Shaping a minibinder against a fungal peptidylprolyl isomerase

The starting design was a 64-residue minibinder with no reliably predicted position on its target, a fungal peptidylprolyl isomerase. All structures and binding effects described here were computed, not measured in a laboratory.

Target sequence: MVNLTIEYLRHGDGVFFPKPGDAVKIHYTGKLQSGLVFDSSVERNDAFIMIIGRGRAIRGWEEAILQISLGSKVLLTVPPELAYGSRGFPPHIPPNATLLFEVELLELNGLGYTDPISTVGNGSHA

Starting binder sequence: MKIKYYRAVLNEDGSGEYFLAFKDEDTNQYYIIEDGEIEPAMIPQFSKREATEEEIEEIKKYLQ

The predicted pose of the binder on its target:
């Protein structure tokens, strides 16, 4: 049994969690353990939508995204068994690579998240 | 309006199996075509290539 780890950088609403078949809108940055970024949506500000639970992403994503609530930002450590395995995806992903992903769940089935701290306005200090 | 066309390789096994895909450049959203249906998708930059003319013509059948 291989283990994926999820470290919270920011907790979400704790209420709305993706289920298989849901549409999720995500920002991510993927890195090798060396620190080399091999893919990122954040630098272009072009978050994407995908259907979770359809086997379109590596297994580590398919497992992890079901466990985080709307608005979560997490660091995933994904072992090769839940990523690209012994084959990798040359030349970009080497064999047996553990991958690091920053992942932010921005929307769930079109429902957006607004960080309560980012919406603080005048008179909200009570 | 602004669409780029791709061929993408399935992520899970790297077998060389592929699906036709396109990107709406106005929203930056990728889509795949599977079983005659258009579905939004995440496509890593390393797992796709530009579509050929023949592949573009096939994708356009789904775009109307």
């Amino acid at each position: 049994m291989v283990n994926l780890t999820i470290e919270y950088l920011r907790h979400g609403d704790g209420v709305f969690f993706p289920k298989p078949g849901d549409a999720v809108k995500i920002h991510y940055t993927g890195k090798l353990q060396s620190g080399l970024v091999f893919d990122s949506s954040v630098e272009r500000n072009d978050a994407f939508i995908m259907i979770i639970g359809r086997g379109r992403a590596i297994r580590g994503w398919e497992e992890a995204i079901l466990q985080i609530s709307l608005g979560s930002k997490v660091l995933l450590t994904v072992p090769p068994e839940l990523a690209y395995g012994s084959r990798g995806f040359p030349p970009h992903i080497p064999p047996n690579a553990t991958l690091l992903f920053e992942v932010e769940l921005l929307e769930l089935n079109g429902l957006g998240y607004t960080d309560p701290i980012s919406t603080v306005g005048n008179g909200s200090h009570a | 309006m602004k669409i780029k066309y791709y061929r993408a390789v399935l992520n899970e096994d790297g077998s060389g199996e592929y699906f036709l895909a396109f990107k709406d450049e106005d929203t930056n959203q990728y889509y795949i075509i599977e079983d005659g249906e258009i579905e939004p998708a995440m496509i890593p930059q390393f797992s796709k290539r530009e579509a050929t003319e023949e592949e573009i013509e096939e994708i356009k059948k789904y775009l109307q």

Each variant was made from the running best, initially the starting design, and compared with it. Substitutions always refer to the binder.

In this model, p.Asn28Asp + p.Glu39Phe + p.Phe46Ile appeared to leave the binder worse at binding the target. Neither design settled into a dependable pose, so contacts could not explain the difference. The starting design was kept.

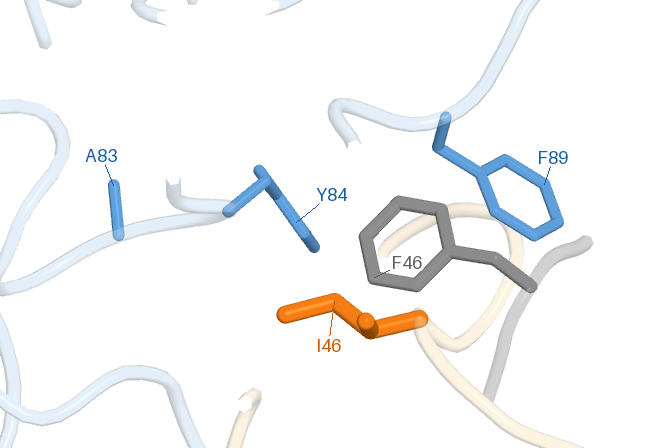
The p.Phe46Ile substitution near target Ala83, Tyr84 and Phe89, with the old binder laid onto the new pose, the old side chain gray, the new one orange and target residues blue. Each close-up shows one of several predicted models, with close polar atoms joined by dashes; a bond that most other predictions lack is treated as absent in the text.

What p.Asn11Tyr produced was tighter predicted binding. The binder now took up a defined position, although this first-strand tyrosine only grazed target Gly55 and Tyr84. Its ring may have helped seat the binder, but such light contact explained little. This variant became the running best.

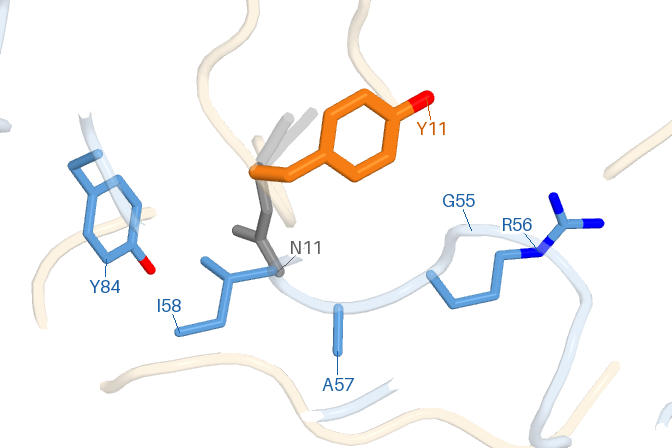
The p.Asn11Tyr substitution with target Gly55 to Ile58 and Tyr84.

Against the running best, p.Gln45Phe likely lost on binding. The binder's loop glutamine had lain against target Asp39 and Arg44, with a backbone hydrogen bond to Asp39. With phenylalanine the pose became uncertain, suggesting that this loop, as it then stood, accommodated the ring poorly.

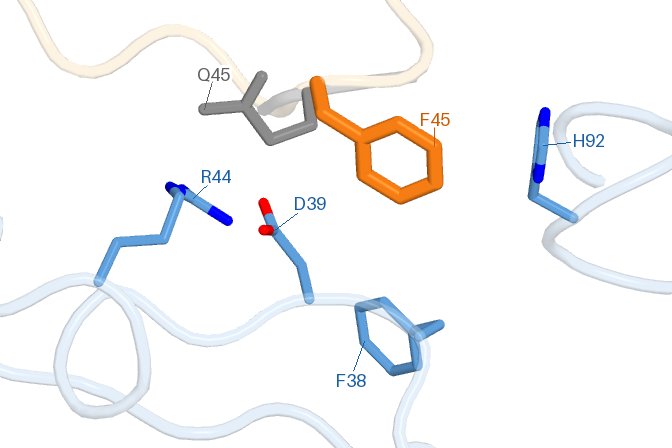
The p.Gln45Phe substitution with target Phe38, Asp39, Arg44 and His92.

The p.Glu12Phe + p.Gln45Asn variant was expected to bind about as well as the running best. Binder residue 12 traded target Arg87 for Tyr84, while the shorter Asn45 kept the backbone hydrogen bond to target Asp39 but lost Arg44. At target Arg56, a salt bridge from binder Glu34 appeared and contact from binder Phe19 disappeared. Gains and losses may have cancelled, and neither substitution was kept.

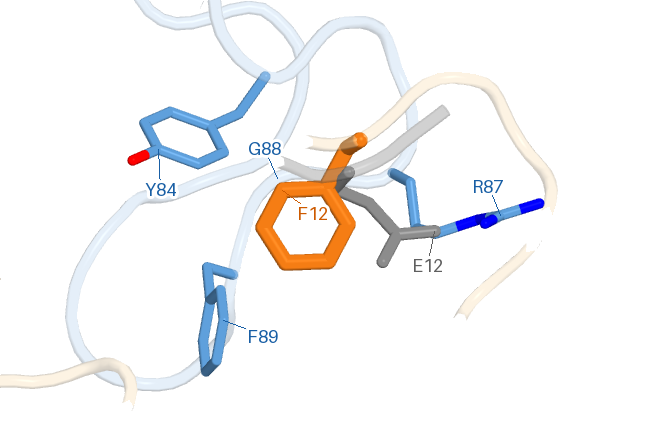
The p.Glu12Phe substitution with target Tyr84, Arg87, Gly88 and Phe89.

Built from the running best, p.Leu10Gln + p.Ala41Trp + p.Gln45Trp was predicted to be much the weaker binder. Binder Leu10 had rested against target Arg56, and binder Ala41 had shared a backbone-to-backbone hydrogen bond with target Ile49. No dependable pose remained. Bulky tryptophans may have crowded the close backbone contacts at positions 41 and 45, though no single substitution could be blamed.

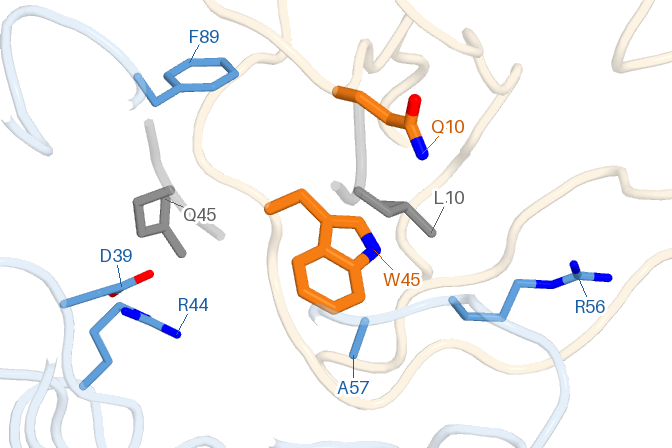
The p.Gln45Trp and p.Leu10Gln substitutions laid onto the earlier pose, with target Asp39, Arg44, Arg56, Ala57 and Phe89.

With p.Glu12Arg + p.Gln29Met, computed binding went down and the pose became uncertain. Binder Glu12 had lain beside target Arg87, where another positive charge could be repelled. Binder Gln29 had hydrogen-bonded to the backbone of target Ile49, a role that methionine's side chain could hardly fill. Either change might have been responsible.

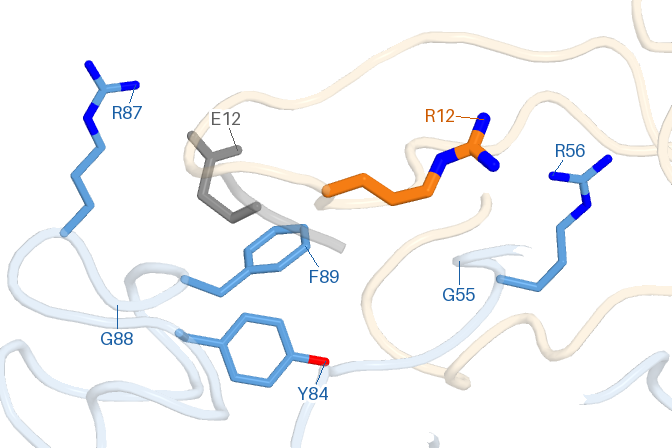
The p.Glu12Arg substitution with target Arg56, Tyr84, Arg87 and Phe89.

In this model, p.Ile32Leu + p.Gln45Phe + p.Phe46Trp appeared to improve binding. Binder Trp46 kept phenylalanine's contacts with a largely aromatic pocket, formed by target Phe38, Tyr84, Phe89, His92 and Ile93, and added a hydrogen bond to Tyr84. Binder Phe45, unfavorable alone, now lay against target Asp39 and His92. Binder Leu32 touched target Arg56 more lightly than isoleucine had, while binder Glu34 gained a salt bridge to it. All three substitutions were carried forward.

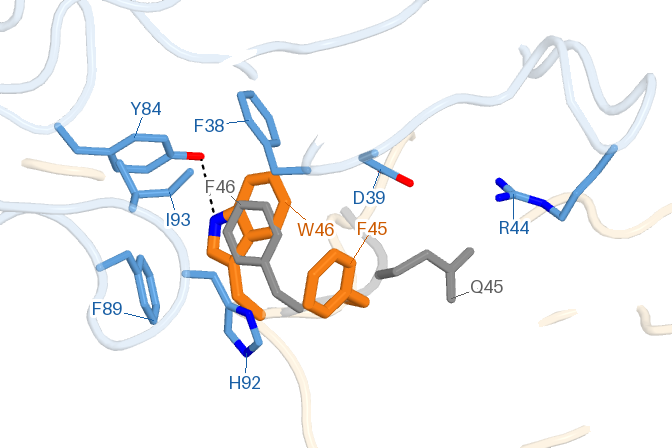
The p.Phe46Trp and p.Gln45Phe substitutions with target Phe38, Asp39, Tyr84, Phe89, His92 and Ile93.

What p.Gln29Ile + p.Trp46Glu + p.Ser47Lys produced was far weaker predicted binding, with no settled pose. The binder gave up Gln29's hydrogen-bonding amide and placed charges at the pocket residue and its neighbor, which had touched target Phe89. Burying glutamate among aromatic rings was probably costly, although this variant did not isolate that effect.

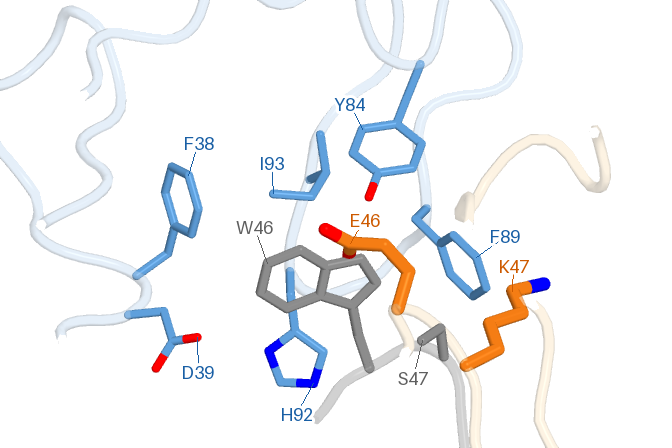
The p.Trp46Glu and p.Ser47Lys substitutions laid onto the earlier pose, with target Phe38, Tyr84, Phe89, His92 and Ile93.

Against the running best, p.Trp46Phe likely lost heavily on binding. This lone reversal left the binder without a reliable pose. Phenylalanine had occupied the pocket earlier, but alongside binder Leu32 and Phe45 it no longer sufficed. Tryptophan's broader ring and its ability to hydrogen-bond to target Tyr84 plausibly made the difference.

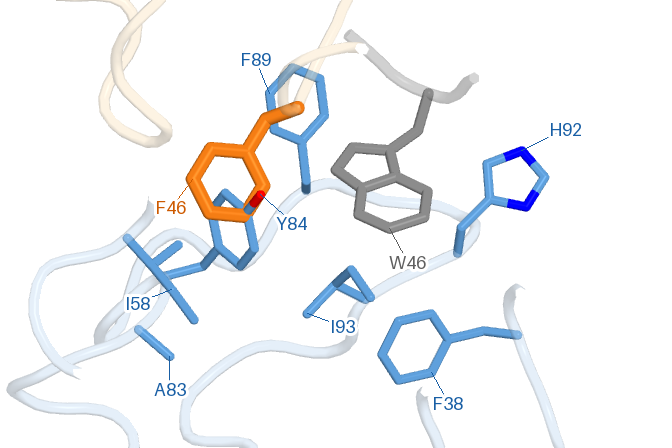
The p.Trp46Phe substitution laid onto the earlier pose, with target Phe38, Tyr84, Phe89, His92 and Ile93.

The p.Leu32Tyr variant was expected to bind far less tightly than the running best. Leucine, on the binder's third strand, had only brushed target Arg56, yet with tyrosine the pose was lost. That slight contact did not explain the drop, though a site accepting isoleucine and leucine may have lacked room for a ring.

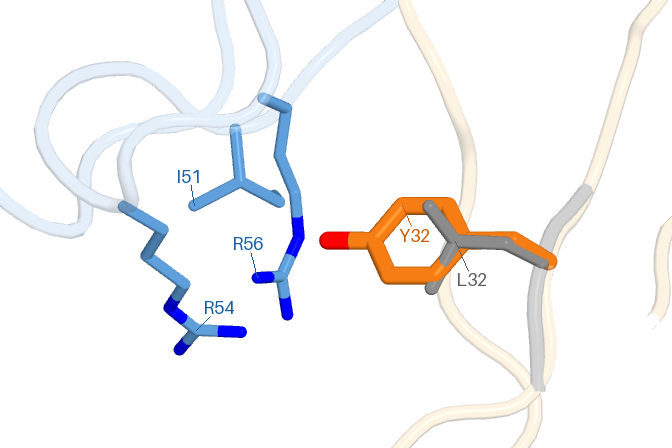
The p.Leu32Tyr substitution laid onto the earlier pose, with target Ile51, Arg54 and Arg56.

Built from the running best, p.Glu12Leu + p.Glu17Lys + p.Met42Phe was the stronger binder in the prediction. Binder Glu12 had skimmed target Tyr84, whereas Leu12 settled against target Gly55 and Ala57. Binder Phe42 kept methionine's contacts with target Phe48 and Trp61 and also reached Tyr28 and Met50, apparently filling this hydrophobic patch more fully. Binder residue 17 made no lasting contact in either form, while binder Tyr11 now lay against target Tyr84 and Phe89. The three substitutions were retained together.

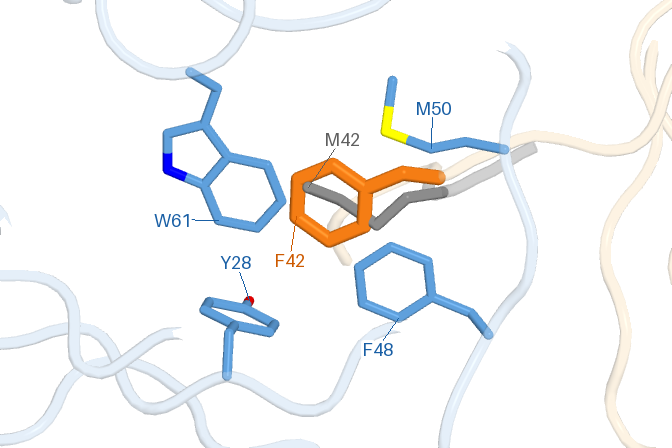
The p.Met42Phe substitution with target Tyr28, Phe48, Met50 and Trp61.

With p.Phe42Asn, computed binding went down. The small polar side chain kept target Phe48 but lost Tyr28, Met50 and Trp61. This single substitution supported the inference that the patch needed a large nonpolar partner.

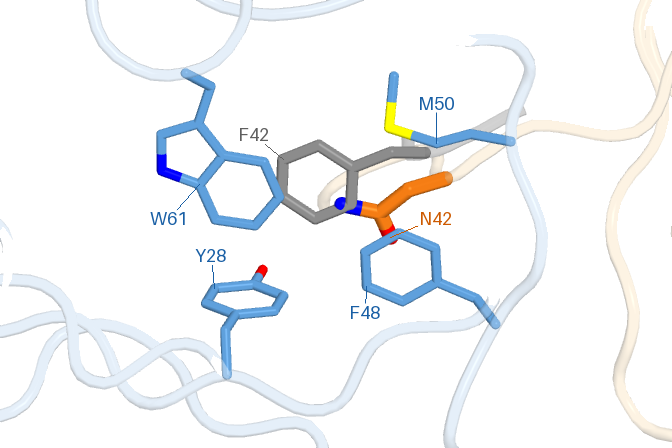
The p.Phe42Asn substitution with target Tyr28, Phe48, Met50 and Trp61.

In this model, p.Leu12Gln + p.Glu39Met appeared to weaken binding. Binder Gln12 left target Ala57 and only grazed Gly55. Binder Glu39 had touched target Ile51 and formed salt bridges with Arg54 and Arg56, whereas neutral methionine merely leaned on Arg54. A new salt bridge from binder Glu37 to that arginine evidently did not offset the combined losses.

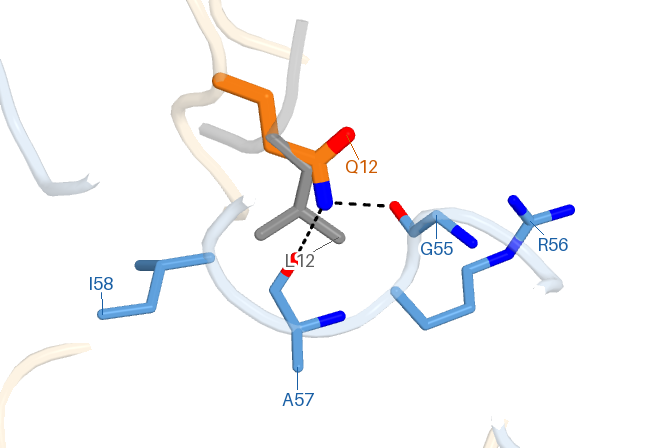
The p.Leu12Gln substitution with target Gly55, Arg56, Ala57 and Ile58.

What p.Arg7Lys + p.Gly16Asp produced was tighter predicted binding. Glycine, on the binder's second strand, had scarcely reached target Arg87, but aspartate formed a salt bridge with it. Binder residue 7 had no steady target contact before or after, making the charge pair the likelier, though unproven, cause. Both substitutions entered the running best.

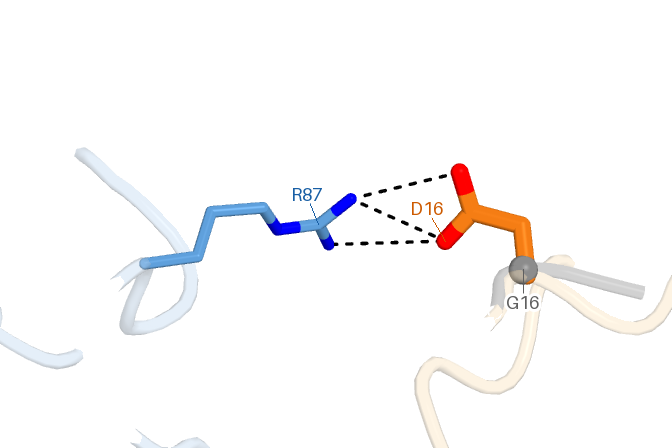
The p.Gly16Asp substitution with target Arg87.

Against the running best, p.Pro44Glu likely lost by a wide margin on binding. The binder's loop proline had lightly touched target Tyr84, whereas glutamate brought a negative charge close to target Asp39. Binder Phe45 gained contacts, but binder Tyr11 lost target Tyr84 and Phe89. Repulsion, perhaps with the loss of proline's stiffness, seemed to have shifted the interface.

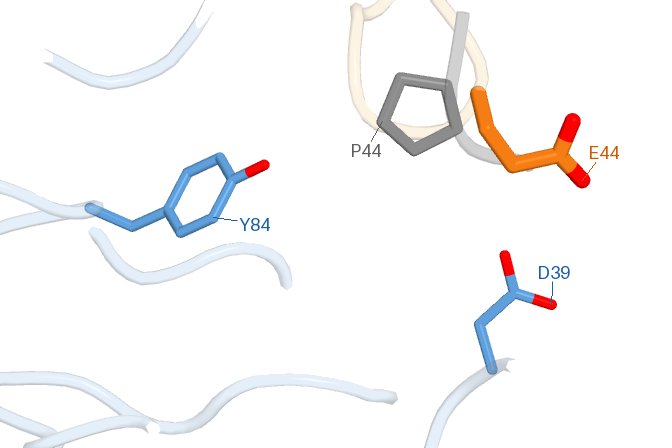
The p.Pro44Glu substitution with target Asp39 and Tyr84.

The p.Asp13Tyr + p.Glu34Phe variant was expected to bind more tightly than the running best. Binder Tyr13 lay against target Arg59, as aspartate had. Binder Phe34 rested on target Arg56, giving up glutamate's salt bridges to Arg54 and Arg56. Aromatic faces can pair well with arginine, which may have compensated, but the contacts alone did not explain the gain. Both substitutions were kept.

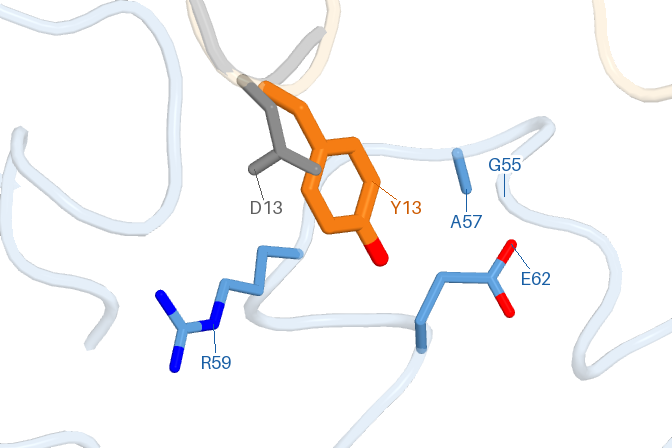
The p.Asp13Tyr substitution with target Gly55, Ala57, Arg59 and Glu62.

Built from the running best, p.Leu12Asn + p.Trp46Val was predicted to be by far the weaker binder. Binder Leu12 had nestled against target Arg56, Ala57 and Ile58, whereas asparagine only brushed Gly55. Binder Val46 reached just Phe89 and His92 in the target pocket and lost the hydrogen bond to Tyr84. Both sites were probably left underfilled.

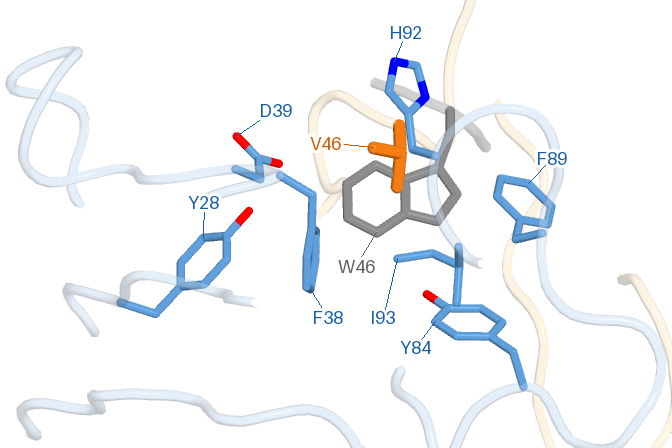
The p.Trp46Val substitution with target Tyr28, Phe38, Asp39, Tyr84, Phe89, His92 and Ile93.

The best design overall was therefore the p.Asp13Tyr + p.Glu34Phe variant, which also carried p.Arg7Lys + p.Asn11Tyr + p.Glu12Leu + p.Gly16Asp + p.Glu17Lys + p.Ile32Leu + p.Met42Phe + p.Gln45Phe + p.Phe46Trp. It was predicted to bind far better than the start, through a well-defined interface.

Final binder sequence: MKIKYYKAVLYLYGSDKYFLAFKDEDTNQYYLIFDGEIEPAFIPFWSKREATEEEIEEIKKYLQ

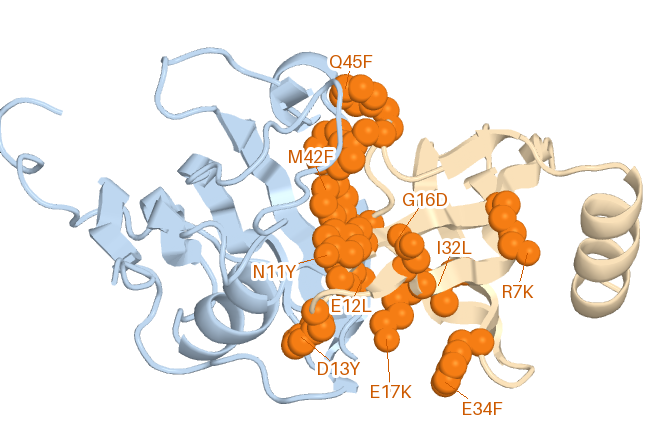
The whole final complex, with the target pale blue, the binder pale orange and the side chains that differ from the start as orange spheres.

The predictions favored a binder that filled the target's hydrophobic sites: Trp46 in the pocket around target Phe38, Tyr84 and Phe89, and Phe42 against target Tyr28, Phe48, Met50 and Trp61. Binder Tyr11 added a ring beside target Tyr84 and Phe89, and Leu12 a nonpolar contact along target Arg56 to Ile58. Around these, the favored design met target Arg54 and Arg56 with Glu39, and target Arg87 with Asp16. It also laid Phe34 and Tyr13 against target Arg56 and Arg59, and held the backbone of target Ile49 through Gln29 and Ala41.

The predictions disfavored smaller replacements for binder Trp46, a small polar residue at position 42, tyrosine at 32 and a negative charge at 44, near target Asp39. Less certainly, since they were only tried in combination, they argued against polar replacements for Leu12 and against losing Gln29 or Glu39. Binder Phe45 was favored only in the company of Trp46.